The target is a MaoC family dehydratase from a Rhodospirillaceae bacterium.

Target sequence: MPRLDRNLIGTVLEPVVAEVEKGEIRQFANAIGATDPIHTDLAAAQAAGYPNLVAPPTLVFCLAQRNAEPTKGLVKLGFDVAKLLHGEQHFEYFHPVCAGDTITLSTRIEDIYEKKGGLLEFMVQKTDAVNRDGTLCATMTAVVVQRHG

Starting minibinder sequence: MVDFKVEIKRKRKGGKSYPVVKLTIEARRPLSADTLQQLKLQVASNKEVNDAVDALLATSPKPED

The predicted pose of the binder on its target:
Amino acid sequence: MPRLDRNLIGTVLEPVVAEVEKGEIRQFANAIGATDPIHTDLAAAQAAGYPNLVAPPTLVFCLAQRNAEPTKGLVKLGFDVAKLLHGEQHFEYFHPVCAGDTITLSTRIEDIYEKKGGLLEFMVQKTDAVNRDGTLCATMTAVVVQRHG
Amino acid sequence: MVDFKVEIKRKRKGGKSYPVVKLTIEARRPLSADTLQQLKLQVASNKEVNDAVDALLATSPKPED
């Protein structure tokens, strides 16, 4: 089974641009049973100091996966995604995302390394969610694994 | 199988202290569109995670937008 191509470290995948809409936030919040009214009630969100409905933090992860990304980008780079396991997923949230925001989600191959004498190969993908003003709202890290053996 | 852990950290930026919520999710499934959708739904529907993140953001000094 071929090794992950370490020459792809630093490659940036095609970005996803998402316009975050009030109806989408409300629908998402209702679907997950969110109880904080800042996600569904405009007056409550504004009373709490936000300009509009606040996206539940996990909505940002869903935005990054529009249009079959990042899987589609990995296939274009020649990875056999059927042989990769999703080992870990990390999120860091720095700034709320609200209705009316435009978010650009950019994923890069951060690292490729091995352990267990090359029996396990790891690829680290890092996605930054940045709003129109250049504010980093969230960072999402995926660690995927290929097993040789 | 997806397990969650939540880590709460403080970071400084421009002389201000921010709470940063780090959520770690471990998945042991093939990387595919279907598996990513299942992970998305499991993460998205985790009420404790969403409530914890919201509570931390609500009780912190808000950054200047």

Every structure and every effect on binding here was predicted by computer, and none was measured.

The first design made three replacements in the binder: Lys22→Leu in the second strand, Pro30→Trp in the following loop, and Leu39→Trp in the first helix. The old residues rested against the target's His90, Leu85 and Phe61, respectively. Honestly, in the prediction this looked like a step backward. The binder had no reliable placement, perhaps because two bulky tryptophans were hard to accommodate. The starting sequence remained the template for further changes.

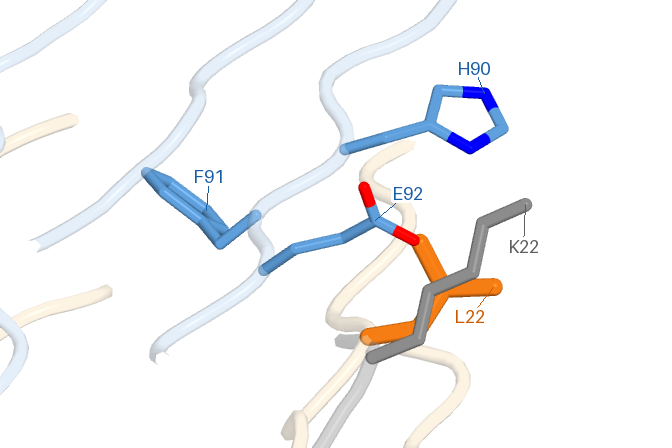
Lys22→Leu, overlaid on the earlier pose near the target's His90, Phe91 and Glu92, with the old side chain gray, the new one orange and target residues blue. Here and below, any dashes link polar atoms that lie close in one sampled model; the text counts only contacts that most of the models share.

Next came Leu23→Gln, Asp54→Asn and Ala55→Lys. Leu23 lay against the target's Phe91, Asp54 hydrogen-bonded to the target's His39 close to its negatively charged Asp36, and Ala55 had no regular partner. The modelled interface was plausibly as stable as before. Gln23 added a backbone hydrogen bond to Phe91, and Asn54 kept the His39 bond without the charge repulsion. The binder's Lys62, however, lost its hold on the target's Ala48 and Tyr50, so gains and losses may have cancelled. The template stood.

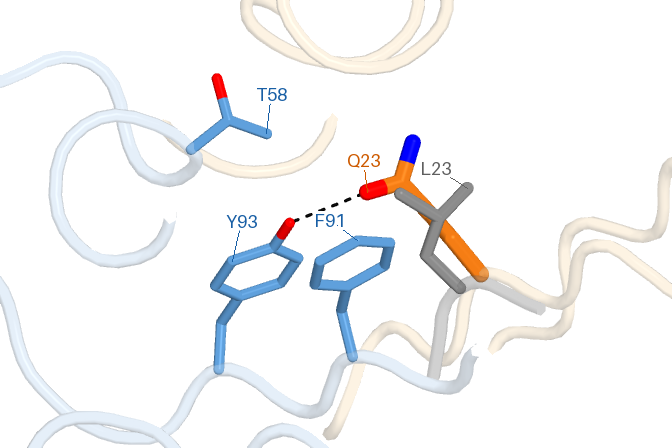
Leu23→Gln with the target's Thr58, Phe91 and Tyr93.

The third design combined Val6→Thr, at a first-strand position with no lasting target contact, and Lys40→Val, where the lysine leaned on the target's Phe61 and Cys62. The short version: likely better predicted binding. Val40 kept both contacts and added the target's Gln65, while the binder's Asp54 no longer sat near the target's Asp36. A compact, nonpolar side chain may suit this greasy patch better than a charged one, though the replacements were not tested separately. This became the template.

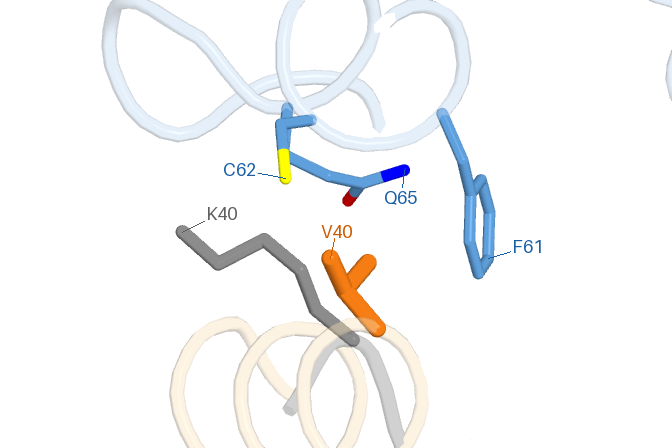
Lys40→Val with the target's Phe61, Cys62 and Gln65.

Then came Pro30→Thr, Asn50→Met and Pro63→Leu. Pro30 grazed the target around Leu85, Asn50 in the second helix touched the target's Ile32, and Pro63 in the tail nestled against the target's Tyr50, His95 and Pro96. This mutant looked like a large step backward in the model, which found no convincing pose. Removing two prolines may have loosened the loops, and methionine lacks asparagine's hydrogen-bonding amide. None of the three was kept.

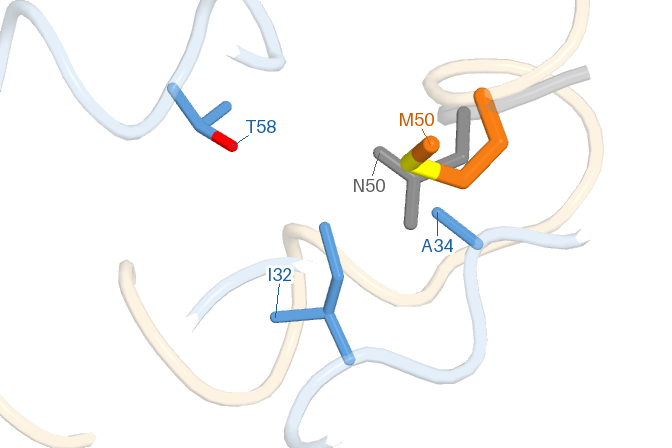
Asn50→Met with the target's Ile32, Ala34 and Thr58.

The following design paired Asp54→Val with Lys62→Tyr. Asp54 now only brushed the target's His39 and Pro57, while Lys62 lay on the target's Tyr50 and hydrogen-bonded to the backbone of its Ala48. The predicted interface was plausibly less stable. No dependable pose emerged, so the reason is uncertain, although valine is a poor helix former and tyrosine cannot flex like lysine. The template was unchanged.

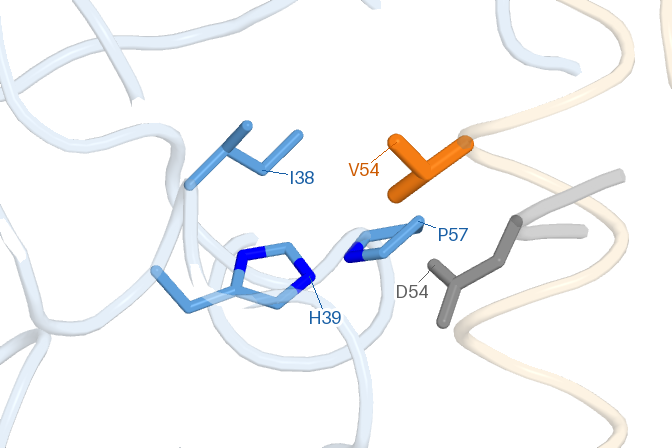
Asp54→Val with the target's Ile38, His39 and Pro57.

Tyr18→His and Thr24→Ile in the second strand came together with Val43→Ile in the first helix. On the target, Tyr18 touched Glu92 and Phe94, Thr24 skimmed Gly87, and Val43 met Phe91. In short, the prediction was for better binding. His18 added a hydrogen bond to Glu92, Ile24 settled against the target's Glu88, and Ile43 reached its Phe61 and Gln89 as well as Phe91. The binder's Asn50 and Asp51 also gained hydrogen bonds, to the target's Thr58 and Thr35, though a few contacts elsewhere dropped away. Fuller packing and new polar bonds may both have helped, and all three replacements entered the template.

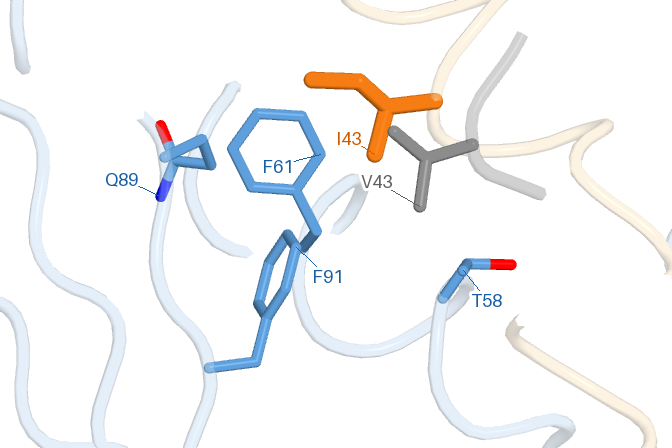
Val43→Ile with the target's Thr58, Phe61, Gln89 and Phe91.

The next pair was Val20→Thr and Ala44→Ser. Val20 rested on the target's Glu92, while Ala44 touched the target's Phe28 and bonded through its own backbone to the target's Thr58. Honestly, the computed result looked like a setback. The binder shifted, bringing Thr20 onto the target's Phe94 and Ser44 onto its Ile32 and Thr58. Some new strand contacts formed, but the binder's His18 lost Glu92 and its Pro19 lost a backbone bond to the target's Tyr93. The added hydroxyls may have favored a poorer alignment, and both were dropped.

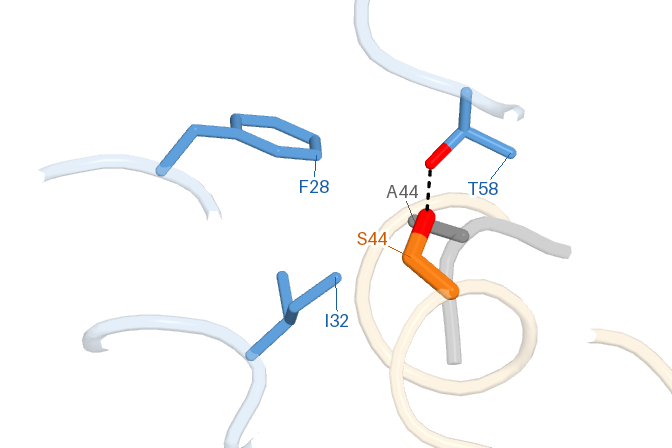
Ala44→Ser with the target's Phe28, Ile32 and Thr58, the old binder overlaid on the new pose.

Lys11→Arg and Glu26→Asp each preserved a charge. Lys11, in the first strand, formed a salt bridge with the target's Glu92, and Glu26 sat in a loop without a consistent partner. The interface after these replacements was predicted to be more stable. Arg11 made the same salt bridge and Asp26 still had no steady contact, so the contacts did not explain the gain. Both were carried into the template.

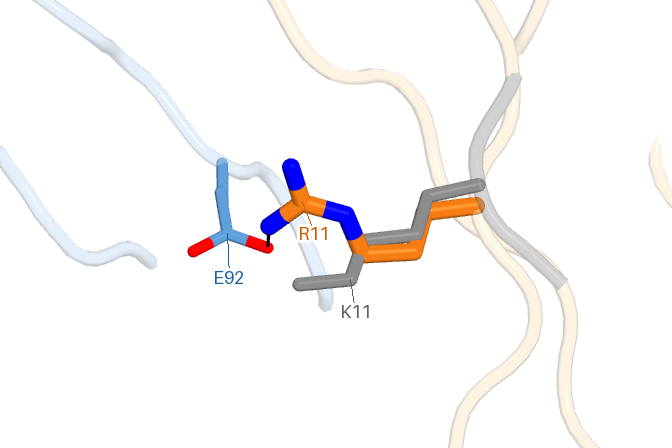
Lys11→Arg with the target's Glu92.

Three neighbors in the second strand then changed together: Val21→Asn, Lys22→Met and Leu23→Tyr. Val21 and Leu23 packed against the target's Phe91 and Gln89 and paired with their backbones, as in a shared β-sheet, while Lys22 touched the target's His90. The short version: likely much worse binding, as modelled. The binder could not be placed with confidence. Asparagine favors strands far less than valine does, which may have undermined the pairing, but any of the three could have contributed. The template stayed.

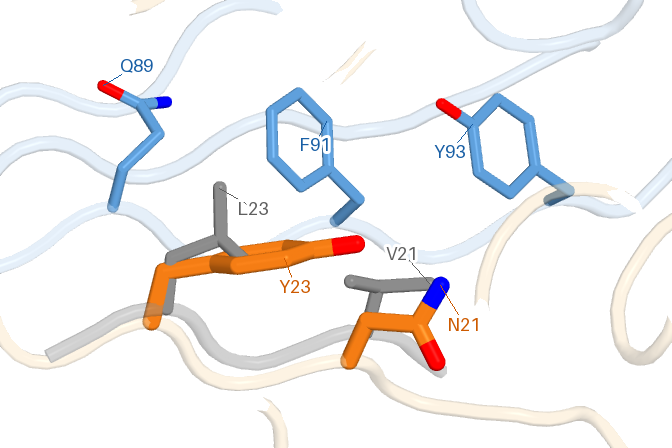
Leu23→Tyr and Val21→Asn with the target's Gln89, Phe91 and Tyr93.

Arg11→Lys, on its own, restored the original residue at the salt bridge with the target's Glu92. Honestly, the prediction looked like a wash. Lysine formed the bridge too, suggesting that either positive side chain would serve and that arginine alone did not account for the earlier gain. The template kept Arg11.

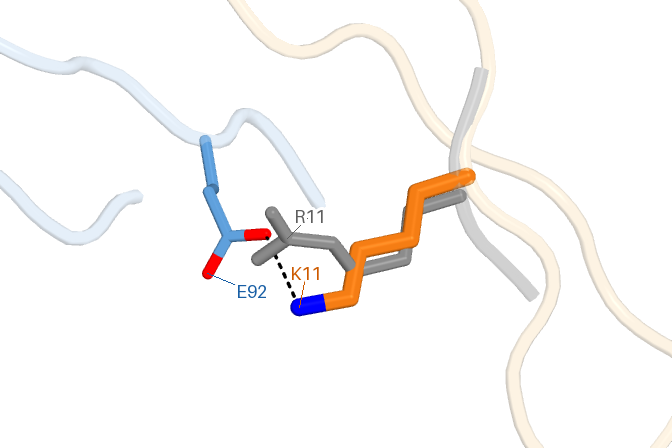
Arg11→Lys with the target's Glu92.

Another design brought together Leu23→Lys, Ile43→Gly and Lys47→Tyr. Leu23 paired with the target's Gln89, Ile43 lay against its Phe61 and Phe91, and Lys47, in the second helix, only grazed its Gly33 and Thr35. The computed interface was plausibly far less stable, with no trustworthy pose. Glycine would strip away the side chain facing two aromatic rings and could weaken the helix, although its effect was not isolated here. These replacements were set aside.

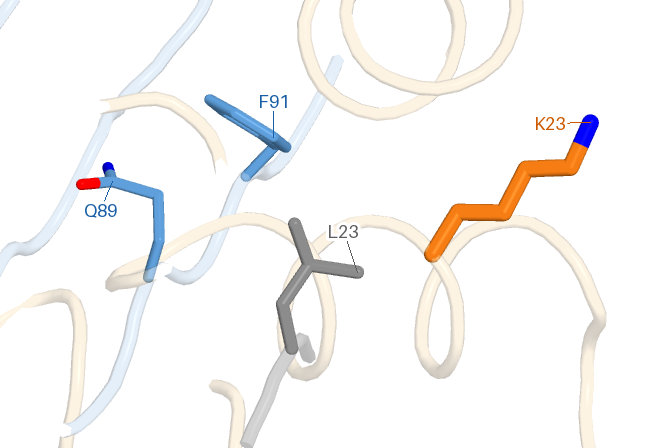
Leu23→Lys, overlaid on the earlier pose, with the target's Gln89 and Phe91.

Next were Val20→Arg, Leu23→Ser and Pro30→Tyr. On the target, Val20 contacted Glu92, Leu23 paired with Gln89, and Pro30 sat against Ala82 and Leu85. In brief, much worse binding was predicted. Again the model gave no clear placement. Two nonpolar strand residues and a rigid loop residue had gone at once, which may have disturbed the edge the binder presents to the target. The template was retained.

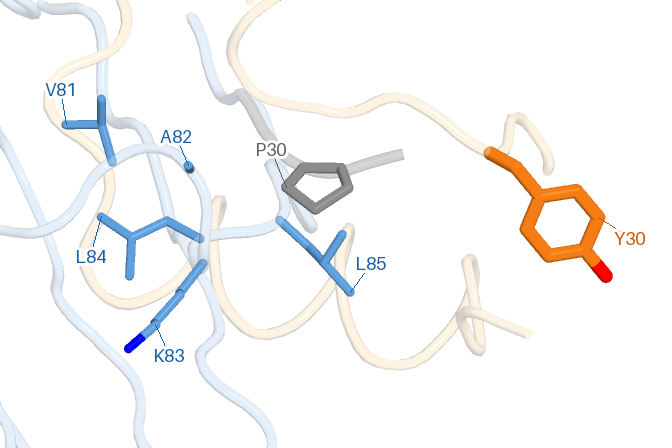
Pro30→Tyr, overlaid on the earlier pose, with the target's Val81 through Leu85.

Leu57→Met was a single replacement in the second helix, where leucine made no sustained contact with the target. Honestly, this mutant looked like an improvement in the model. Met57 packed against the target's Tyr93 and His95. Its longer, unbranched side chain probably reached rings that leucine could not, and sulfur interacts well with aromatic groups. With nothing else changed, the gain belonged to this replacement, and it joined the template.

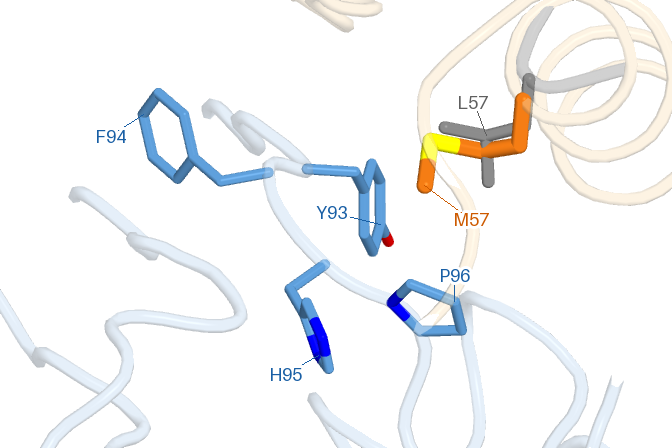
Leu57→Met with the target's Tyr93, Phe94, His95 and Pro96.

Met1→Gly and Arg28→Asp followed. Met1 had no stable target contact, and Arg28, in the loop after the second strand, just brushed the target's Leu85. The predicted interface was plausibly much less stable. Neither new residue engaged the target, but the binder's Leu31 lost the target's Val81 and Leu84, and its Pro30 moved from the target's Ala82 to Lys83. The charge reversal may have unsettled this loop, though the contacts give only an indirect clue. Neither replacement was adopted.

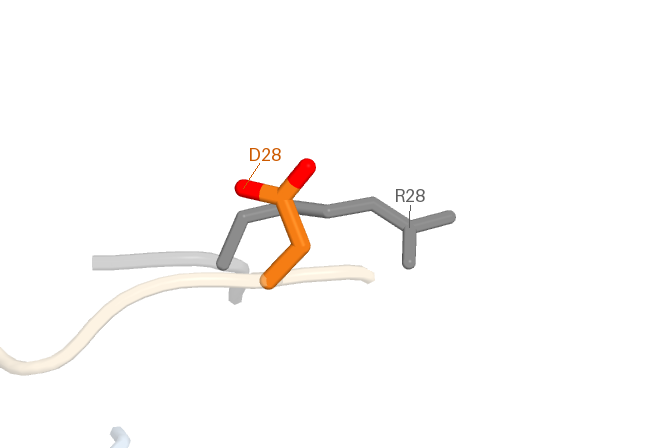
Arg28→Asp, with no target residue near enough to be drawn.

Pro61→Lys altered a tail position that had no regular partner on the target. The short version: likely no change in predicted binding. Lysine found no partner either, so the position probably contributed little to the interface. The template kept its proline.

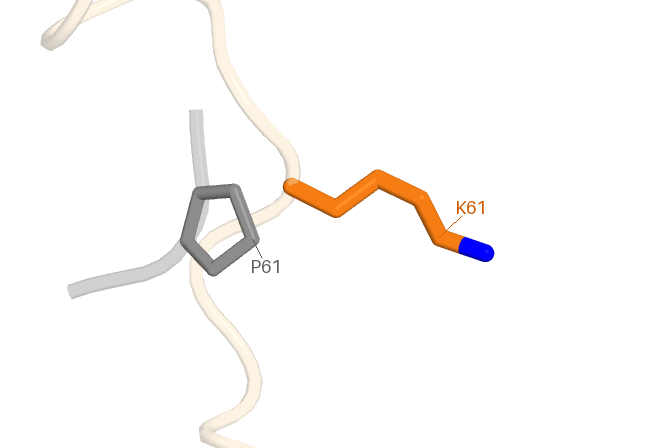
Pro61→Lys, with the old binder overlaid on the new pose and no target residue close enough to show.

Lys47→Tyr then appeared alongside Asn50→Thr. Lys47 lightly touched the target's Gly33 and Thr35, whereas Asn50 packed against the target's Pro57 and Thr58 and hydrogen-bonded to both the backbone and the side chain of Thr58. Honestly, this looked like a major step backward in the prediction. Tyr47 made no steady contact, and Thr50 only skimmed the surface, with both hydrogen bonds gone. Threonine probably lacked the reach and geometry of the amide, though tyrosine may have shared the blame. The template did not change.

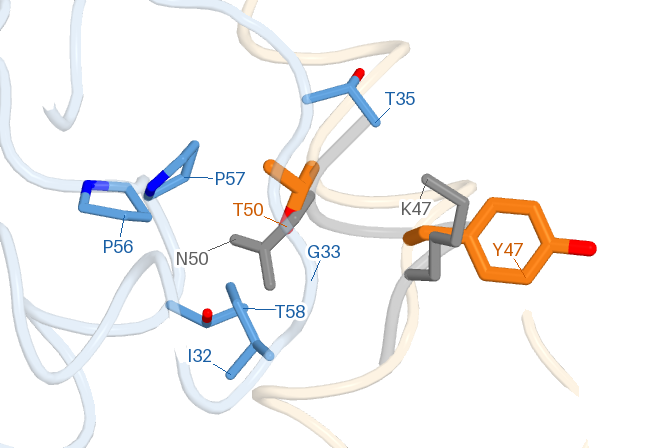
Asn50→Thr and Lys47→Tyr with the target's Ile32, Gly33, Thr35, Pro56, Pro57 and Thr58.

Ile43→Thr changed only the residue packed against the target's Phe61, Gln89 and Phe91. The modelled interface was plausibly far less stable. Thr43 still touched both phenylalanines but lost Gln89, and the binder's Pro30 and Leu31 each gave up a contact, despite a few gains elsewhere. A smaller, polar side chain probably fitted this hydrophobic site poorly, consistent with valine and isoleucine having served there. Ile43 stayed.

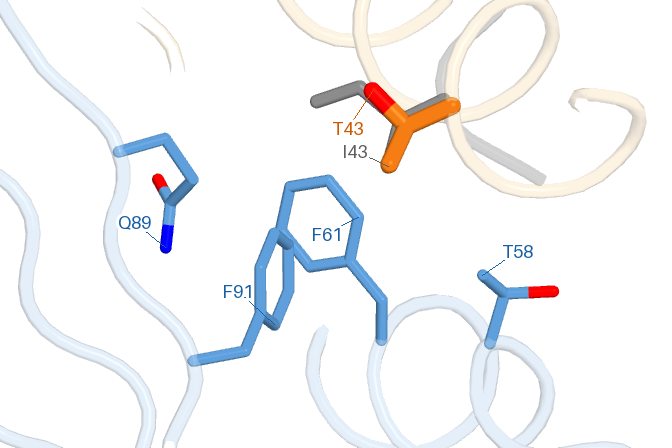
Ile43→Thr with the target's Thr58, Phe61, Gln89 and Phe91.

The best design overall was the template established by Leu57→Met, which also carried Val6→Thr, Lys11→Arg, Tyr18→His, Thr24→Ile, Glu26→Asp, Lys40→Val and Val43→Ile. It was predicted to bind far better than the starting design, with a confidently modelled interface.

Final sequence: MVDFKTEIKRRRKGGKSHPVVKLIIDARRPLSADTLQQLVLQIASNKEVNDAVDALMATSPKPED

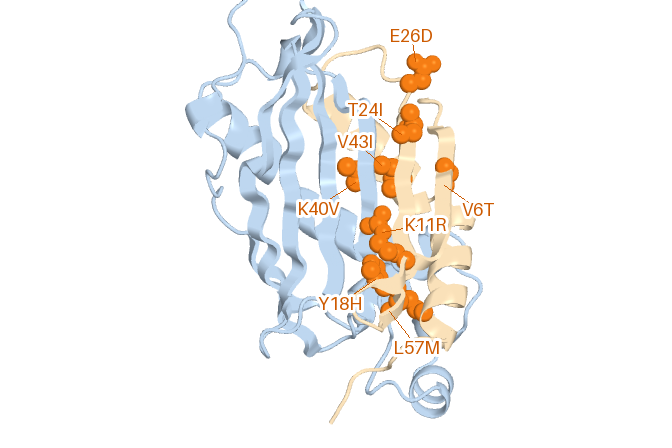
The final complex, with the target pale blue, the binder pale orange and side chains that differ from the start as orange spheres.

So what did this target want? The predictions favored a binder strand paired along the target's Gly87 to Tyr93, through the backbones of binder residues Pro19, Val21, Leu23 and Ile25, with Pro30 and Leu31 holding the adjoining target stretch from Val81 to Leu85. The target's Glu92 was well served by a positive side chain at binder position 11, either lysine or arginine, and a hydrogen-bonding histidine at 18.

On the binder's helices, the predictions favored nonpolar packing: valine at 40 against the target's Phe61 and Cys62, isoleucine at 43 against its Phe61 and Phe91, a small alanine at 44 by its Phe28, and methionine at 57 reaching its Tyr93 and His95. The binder's Asn50 supplied an amide for the target's Thr58, while Lys62 and Pro63 laid the tail against the target's Tyr50. Positions 43 and 57 had the firmest support, because each was changed alone.

The clearest thing to avoid, by these predictions, was a small polar residue at binder position 43. Designs that rewrote several residues of the pairing strand with bulky or polar ones, replaced Pro30 or Asn50, or reversed the charge at 28 also fared worse, although each carried other replacements that may have shared responsibility.